# Antibody Recognition of a Carboxymuconolactone Decarboxylase Family Protein

The target is a carboxymuconolactone decarboxylase family protein from Actinomycetes.

Target sequence (residues cited without a prefix): MYRQRLDLAAVSPRAFELIAELELVLQQEGWADARLKGLVRIRVSQLNACGYHLDVHTRAALEGGETQERLNQLAGWRDSPLYSDAERAALAFAESLTQLSGFDVPDDSFGEAERLLGPYNLGNLILIVALGNARDRMYLATRAAPGSVTASERRR

Starting antibody Fv (heavy chain H: and light chain L:, each numbered sequentially): VH: EVQLVESGGGLVQPGGSLRLSCAASGFRVKLYVMHWVRQAPGKGLEWVASIRLYKNKTSYADSVKGRFTISADTSKNTAYLQMNSLRAEDTAVYYCAREGLIEPDFPGPIAYWGQGTLVTVSS VL: DIQMTQSPSSLSASVGDRVTITCRASQSTDSDVAWYQQKPGKAPKLLIYSDDTLQSGVPSRFSGSRSGTDFTLTISSLQPEDFATYYCQQEYNGIYTFGQGTKVEIK

Predicted starting complex, target first:
């Protein structure tokens, strides 16, 4: 049975809450493109294979007006016509910043994101991706159970 | 340090009105779900209302719906409970409380509580 | 709305006893239950959330469990400071419901 092996909220309650608060700030303030931000969060969790956040972010995106068709094609976004130039630049950048095995964030992905998003939105994107990776690692390391979120848990 | 300080309780006649305040420190009320929970003398806990300010969402117990209004003022970092058309059964200690933040998109437990303010509704 | 029915309404126990308090929801939901402790003249204190997760600073003698619509708070070895009233609580569809409470008295 898959079971949580450490409760970070109990062990480090202040730090855990501050990380959750930062995620809320990045969702609610700054860059207004909630649809693009949602796609990026899902893509990061796809790359990290984080089942918990794949479930959470996918449900949130659909409730916010995202379509199942766009979500179905997201892992293959490069070969899909369903995403805007800004969304494609953000996704390419998010992948580069998540998959750092090449020891760099390439000038091409950074430059294209900066050109299409501008420096303010790119700064937001960097924080969104960095935090998405951090939270995925927290939940993977502690084996937070992947699963359905009830409708009542999402009415917040 | 998270602190919640209630004020505004007192004696009021049936049919009257009263406004409770909850001054918060150590966190921003705009980011957290705030609650009012009451306890009649010698009785159990009864949830009254909640507000999630950044989503403009409020919820009320059936027993107070239409009579009570929860609100918050971000500039004062304060939550409020406006109580109208008060009845004897509204007599209670009123607690302000803040939800814990575990997962941003999910409700948390009611983790932080004030010490309460007494409201007495009596002729 | 979901109603939460606690049993027993009160109990007396000796230091060192195992104490079990049960809360039953009127309907089956996937929503989690939280448990609170309240001492006379004090605000409630969160003990357990998400059915079985201890709040920071809560002693390990407290535990929670779930079986269907039945939720259980257990104190494995009652201590003198555990004299209090205990409440369960559930949220469903934005509505929060407390059980009636269980008063635990130390002999």
């Amino acid at each position: 049975m898959y079971r949580q092996r450490l409760d970070l909220a109990a062990v480090s309650p202040r730090a855990f809450e501050l990380i959750a608060e930062l995620e809320l700030v990045l969702q609610q303030e700054g860059w207004a493109d909630a649809r693009l931000k949602g796609l990026v969060r899902i893509r990061v969790s796809q790359l990290n294979a984080c089942g918990y956040h794949l479930d959470v972010h996918t449900r949130a995106a659909l409730e916010g007006g995202e379509t199942q068709e766009r979500l179905n094609q997201l892992a293959g976004w490069r070969d899909s016509p369903l995403y805007s130039d800004a969304e494609r630049a953000a996704l390419a950048f998010a992948e580069s910043l998540t998959q750092l095995s090449g020891f760099d964030v390439p000038d091409d992905s950074f430059g294209e994101a900066e050109r299409l998003l501008g420096p303010y939105n790119l700064g937001n994107l960097i924080l969104i991706v960095a935090l998405g990776n951090a939270r995925d690692r927290m939940y993977l390391a502690t084996r937070a159970a992947p699963g359905s979120v009830t409708a009542s848990e999402r009415r917040r | 340090e998270v602190q919640l300080v209630e004020s505004g309780g007192g004696l009021v006649q049936p049919g009257g009105s009263l406004r409770l305040s909850c001054a918060a420190s150590g966190f921003r009320v705009k980011l957290y779900v705030m609650h009012w929970v009451r306890q009649a003398p010698g009785k159990g806990l009864e949830w009254v209302a909640s507000i999630r300010l950044y989503k403009n969402k409020t919820s009320y117990a059936d027993s107070v719906k239409g009579r009570f209004t929860i609100s918050a003022d971000t500039s004062k970092n304060t939550a409020y409970l406006q109580m109208n058309s008060l009845r004897a059964e509204d007599t209670a200690v009123y607690y302000c409380a803040r939800e814990g933040l575990i997962e941003p998109d999910f409700p948390g437990p009611i983790a932080y509580w004030g010490q309460g303010t007494l409201v007495t509704v009596s002729s | 709305d979901i109603q939460m029915t606690q049993s027993p309404s009160s109990l007396s126990a000796s230091v060192g006893d195992r104490v079990t308090i049960t809360c039953r929801a009127s309907q089956s939901t996937d929503s989690d239950v939280a448990w609170y402790q309240q001492k006379p003249g004090k605000a409630p204190k969160l003990l357990i959330y998400s059915d079985d997760t201890l709040q920071s600073g809560v002693p390990s003698r407290f535990s929670g469990s779930r079986s269907g619509t039945d939720f259980t708070l257990t104190i494995s070895s009652l201590q003198p400071e555990d004299f209090a009233t205990y409440y369960c609580q559930q949220e469903y569809n934005g509505i929060y419901t407390f059980g009636q409470g269980t008063k635990v008295e130390i002999k």

All structures and changes in binding come from computation, not measurement.

## CDR-H3 and the neighbouring light chain

Given H:L101→P in CDR-H3 and L:Y92→L in CDR-L3, predicted binding is greatly diminished relative to the starting design, which remains the reference. H:L101 rests against A20 and E21 on a target helix, while L:Y92 has no stable partner. The variant has no reliable binding pose. Proline may distort the loop, but the effects of the two substitutions cannot be separated.

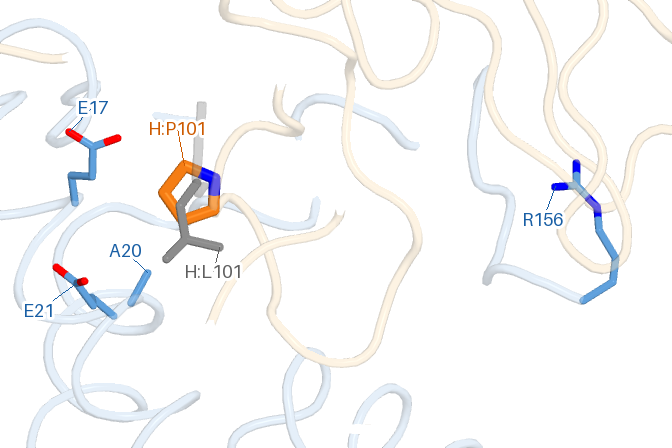
H:L101→P beside E17, A20, E21 and R156, with the old side chain gray, the new one orange and target residues blue. The close-ups each come from a single predicted structure, whose polar contacts are dashed; the discussion ignores those that don't recur across predictions.

If L:S56→Y is made in CDR-L2, binding is likely to be far poorer. The serine hydrogen-bonds to the A10 backbone and fits against A10 and P13, whereas the variant cannot be placed with confidence. An aromatic ring is probably too bulky for so close an approach.

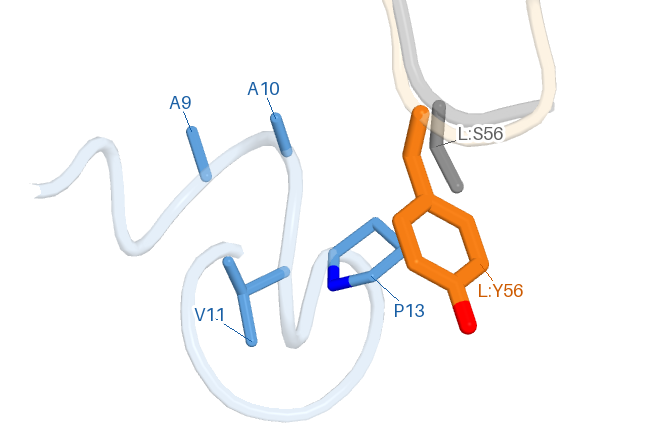
L:S56→Y near A9, A10, V11 and P13, with the variant laid onto the reference pose.

The mutant combining H:Y112→G in CDR-H3 with L:Y49→D in the framework should bind less avidly than the reference. H:Y112 only grazes E17, and L:Y49 brushes A9 and A10; neither replacement keeps a steady contact. The antibody shifts, giving H:R28 and H:K30 salt bridges to E21 but separating H:Y32 from E21 and H:Y54 from Q28. One or both replaced tyrosines may help orient the loops.

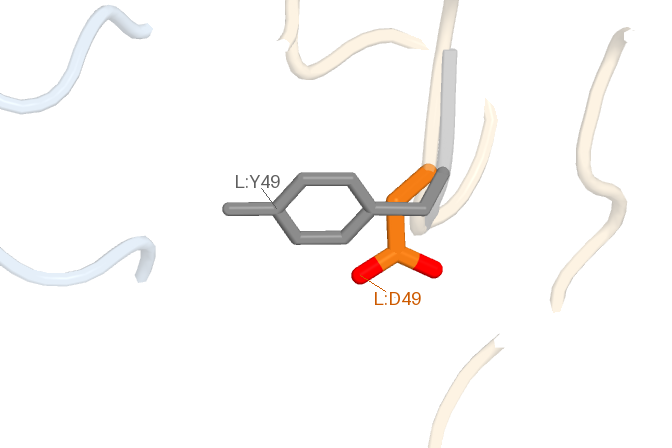
L:Y49→D, with the reference laid onto the new pose and no target residue close enough to draw.

Should H:D105→R be adopted in CDR-H3, the target is expected to be held far more weakly. The aspartate lightly touches Q27, V56 and A60, and with arginine no dependable pose emerges. A long cation may be unwelcome with the target's R41 nearby.

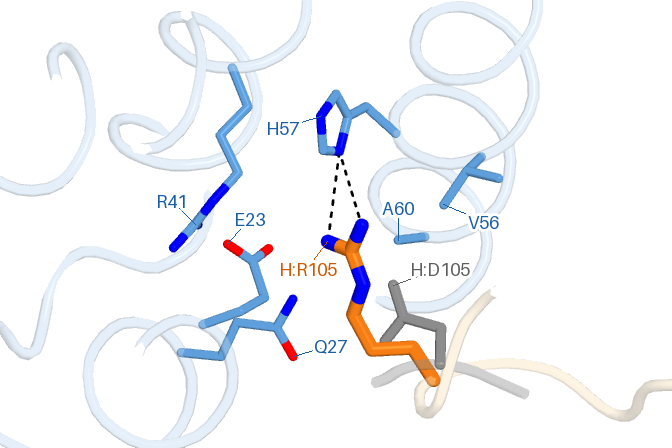
H:D105→R among E23, Q27, R41, V56, H57 and A60.

The next variant carries H:F106→Y and is predicted to bind about as strongly as the reference. Both rings lie against V56, and tyrosine also reaches S152 and R155. The added contacts bring no evident benefit, and phenylalanine stays.

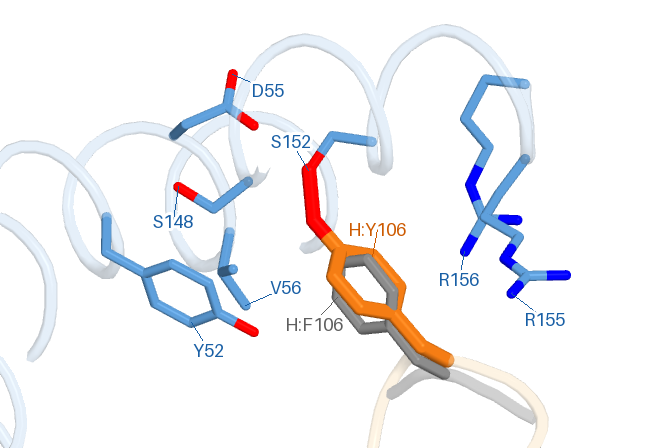
H:F106→Y near Y52, V56, S152 and R155.

## The target's C-terminal tail

Given H:R52→E in CDR-H2, binding is expected to improve. The arginine has no lasting target contact, whereas glutamate forms a salt bridge with R155. The target ends in three arginines, so the charge reversal plausibly turns repulsion into attraction. Elsewhere, H:F106 gains contact with R154, and H:E103 loses its hydrogen bond to Y139. This variant becomes the reference.

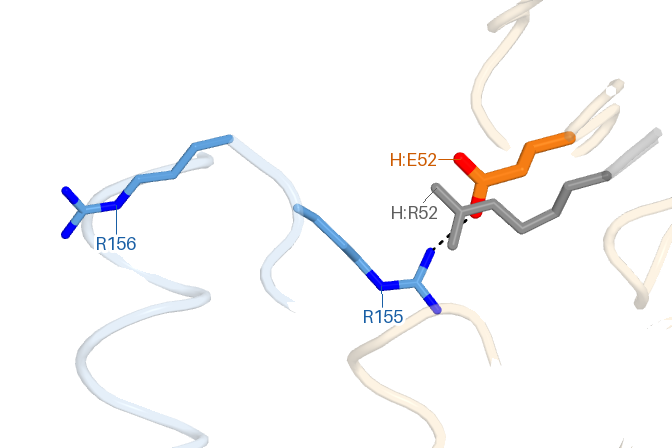
H:R52→E beside R155 and R156.

If L:D32→Q is made in CDR-L1, binding is likely to be much poorer. In the reference, the aspartate sits against T150 and hydrogen-bonds to it. Glutamine merely skims T150 and E153, and the pose shifts. Losing both that bond and a negative charge may loosen the hold on the basic tail when nothing compensates.

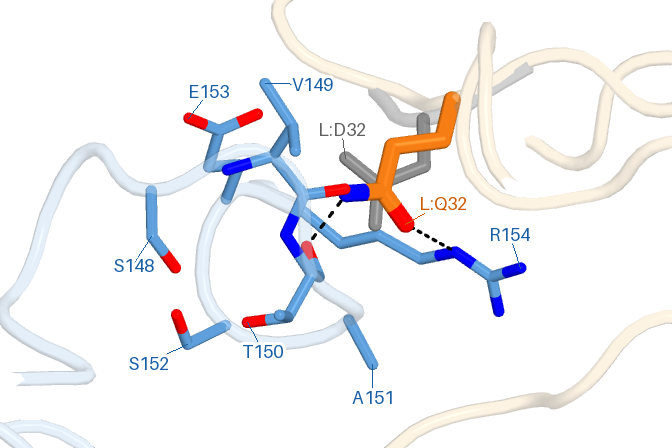
L:D32→Q alongside the target segment from S148 to R154.

The H:F106→N mutant should bind far less avidly than the reference. Phenylalanine now lies against both V56 and R154, while the small, polar asparagine leaves the pose uncertain. Since tyrosine is tolerated, the broad aromatic surface appears to be what matters.

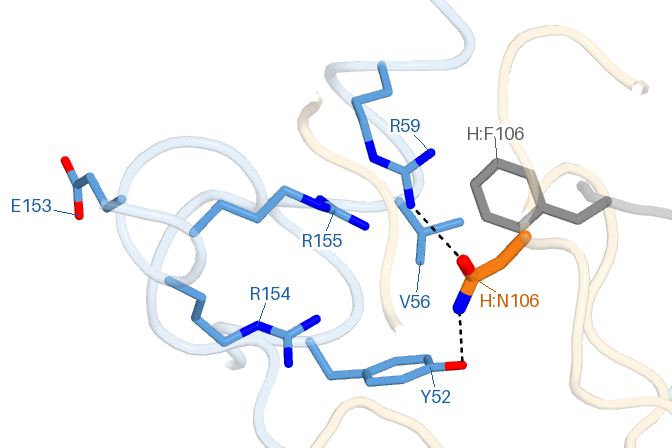
H:F106→N near Y52, V56, R59 and R154.

## The helical face and adjoining tail

Should H:Y54→T be adopted in CDR-H2, the target is predicted to be held more weakly. Both side chains touch Q28, so the local contacts do not explain the decline. H:E103 loses a hydrogen bond to the target's Y52, suggesting an indirect effect.

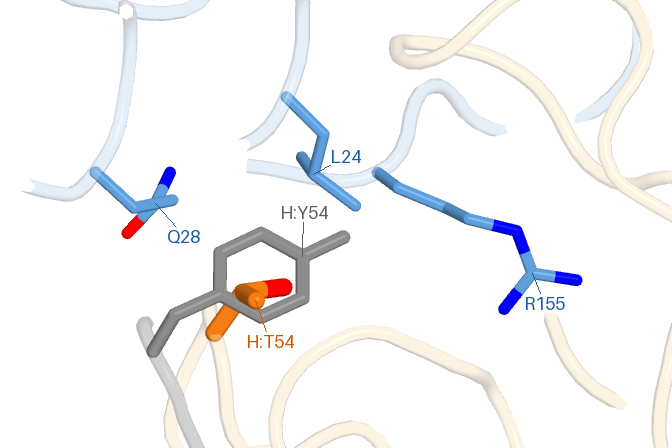
H:Y54→T beside L24, Q28 and R155.

Another variant carries H:L101→Y, and its computed binding is far weaker than the reference's. Leucine nestles against A20, E21 and L24, but tyrosine yields no trustworthy pose. This patch of helix seems to suit a medium-sized aliphatic side chain, a reading also compatible with the earlier proline variant.

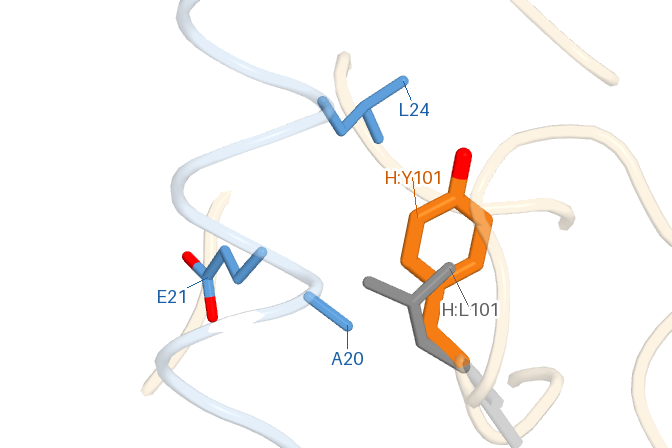
H:L101→Y facing A20, E21 and L24.

Given L:E91→G in CDR-L3, modelled binding is sharply diminished. Glutamate leans on S152, whereas glycine scarcely reaches R155, and H:F106 loses its contact with R154. Removing the side chain probably deprives the tail of both support and favourable charge.

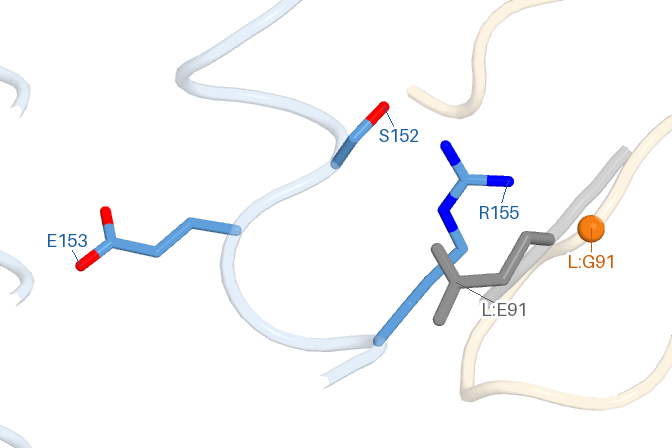
L:E91→G near S152, E153 and R155.

If H:D105→K is made, binding is likely to be far poorer. In this reference the aspartate hydrogen-bonds to Q27 and rests against V56 and A60. Lysine, like arginine before it, gives no reliable pose, strengthening the inference that this site disfavours positive charge.

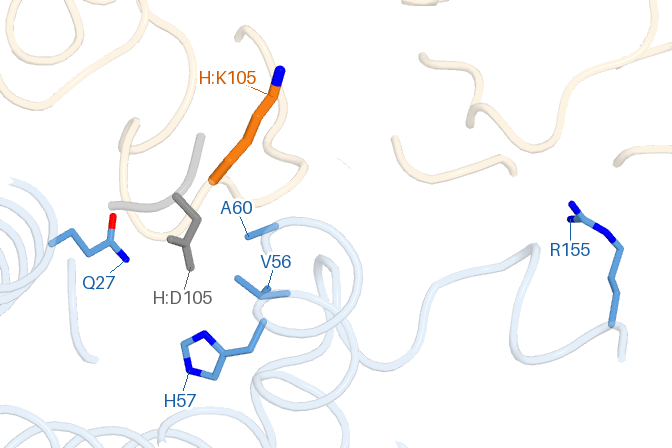
H:D105→K among Q27, V56, H57, A60 and R155.

The mutant pairing H:V33→E in CDR-H1 with L:D32→Q should bind more avidly than the reference. Where H:V33 has no consistent partner, the glutamate forms a salt bridge with R154, which H:E52 now also engages. H:L31 gains contact with Q28, and H:Y32 with L24. L:Q32 again gives up the hydrogen bond to T150, only brushing G147, T150 and A151.

Because L:D32→Q alone is strongly unfavourable on the same reference, the rescue can be assigned to H:V33→E, which presumably secures the tail at another point. Both substitutions pass into the new reference.

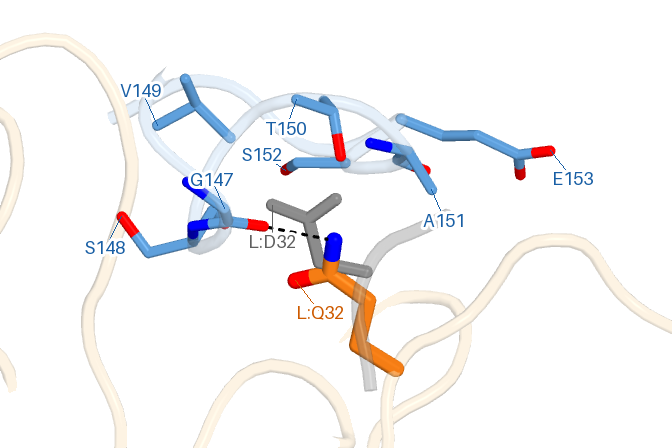
L:D32→Q alongside the target segment from G147 to E153.

Should H:D105→F be adopted, the target is expected to be held more tightly. The aspartate's hydrogen bond to Q27 and its salt bridge with R155 disappear, while contact with V56 and a backbone-to-backbone hydrogen bond with R156 persist. The ring also presses against E23, Q27, R41 and H57. Nearby, H:P104 gains a backbone hydrogen bond to Q27, and H:E103 loses one to R156.

A neutral ring filling the space between the helices apparently outweighs the lost polar contacts. Bulk alone is thus unlikely to explain the arginine and lysine results, although those variants derive from earlier references. The substitution is kept.

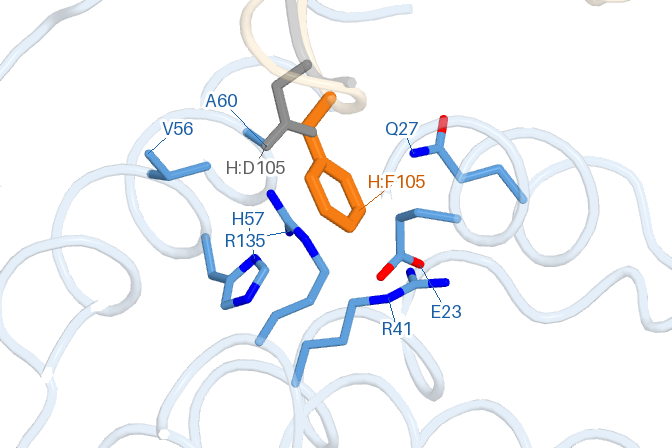
H:D105→F among E23, Q27, R41, V56 and H57.

## The whole interface

The best design carries H:V33→E, H:R52→E, H:D105→F and L:D32→Q. It is predicted to bind far better than the starting design, and its interface is modelled with confidence.

Final sequence: VH: EVQLVESGGGLVQPGGSLRLSCAASGFRVKLYEMHWVRQAPGKGLEWVASIELYKNKTSYADSVKGRFTISADTSKNTAYLQMNSLRAEDTAVYYCAREGLIEPFFPGPIAYWGQGTLVTVSS VL: DIQMTQSPSSLSASVGDRVTITCRASQSTDSQVAWYQQKPGKAPKLLIYSDDTLQSGVPSRFSGSRSGTDFTLTISSLQPEDFATYYCQQEYNGIYTFGQGTKVEIK

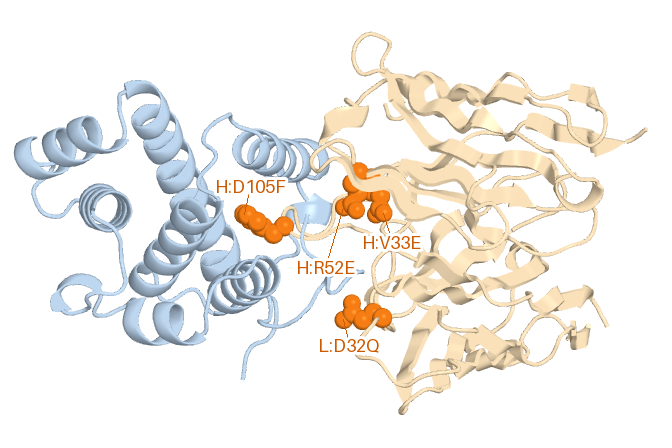
The final complex, with the target pale blue, the antibody pale orange and side chains that differ from the start as orange spheres.

Against the target's helices, the predictions favour hydrophobic side chains on CDR-H3: leucine at H:101 over A20, E21 and L24, phenylalanine at H:105 between Q27 and V56, and an aromatic ring at H:106 on V56. Around the arginine-rich tail they favour acids, with glutamates at H:33, H:52 and L:91 all pairing with R154 in the final model.

They also favour retaining the small L:S56, the aromatic H:Y54, and H:Y112 and L:Y49, which are tested only together. They disfavour a cation at H:105, tyrosine at H:101, asparagine at H:106, glycine at L:91, and glutamine at L:32 unless H:E33 accompanies it.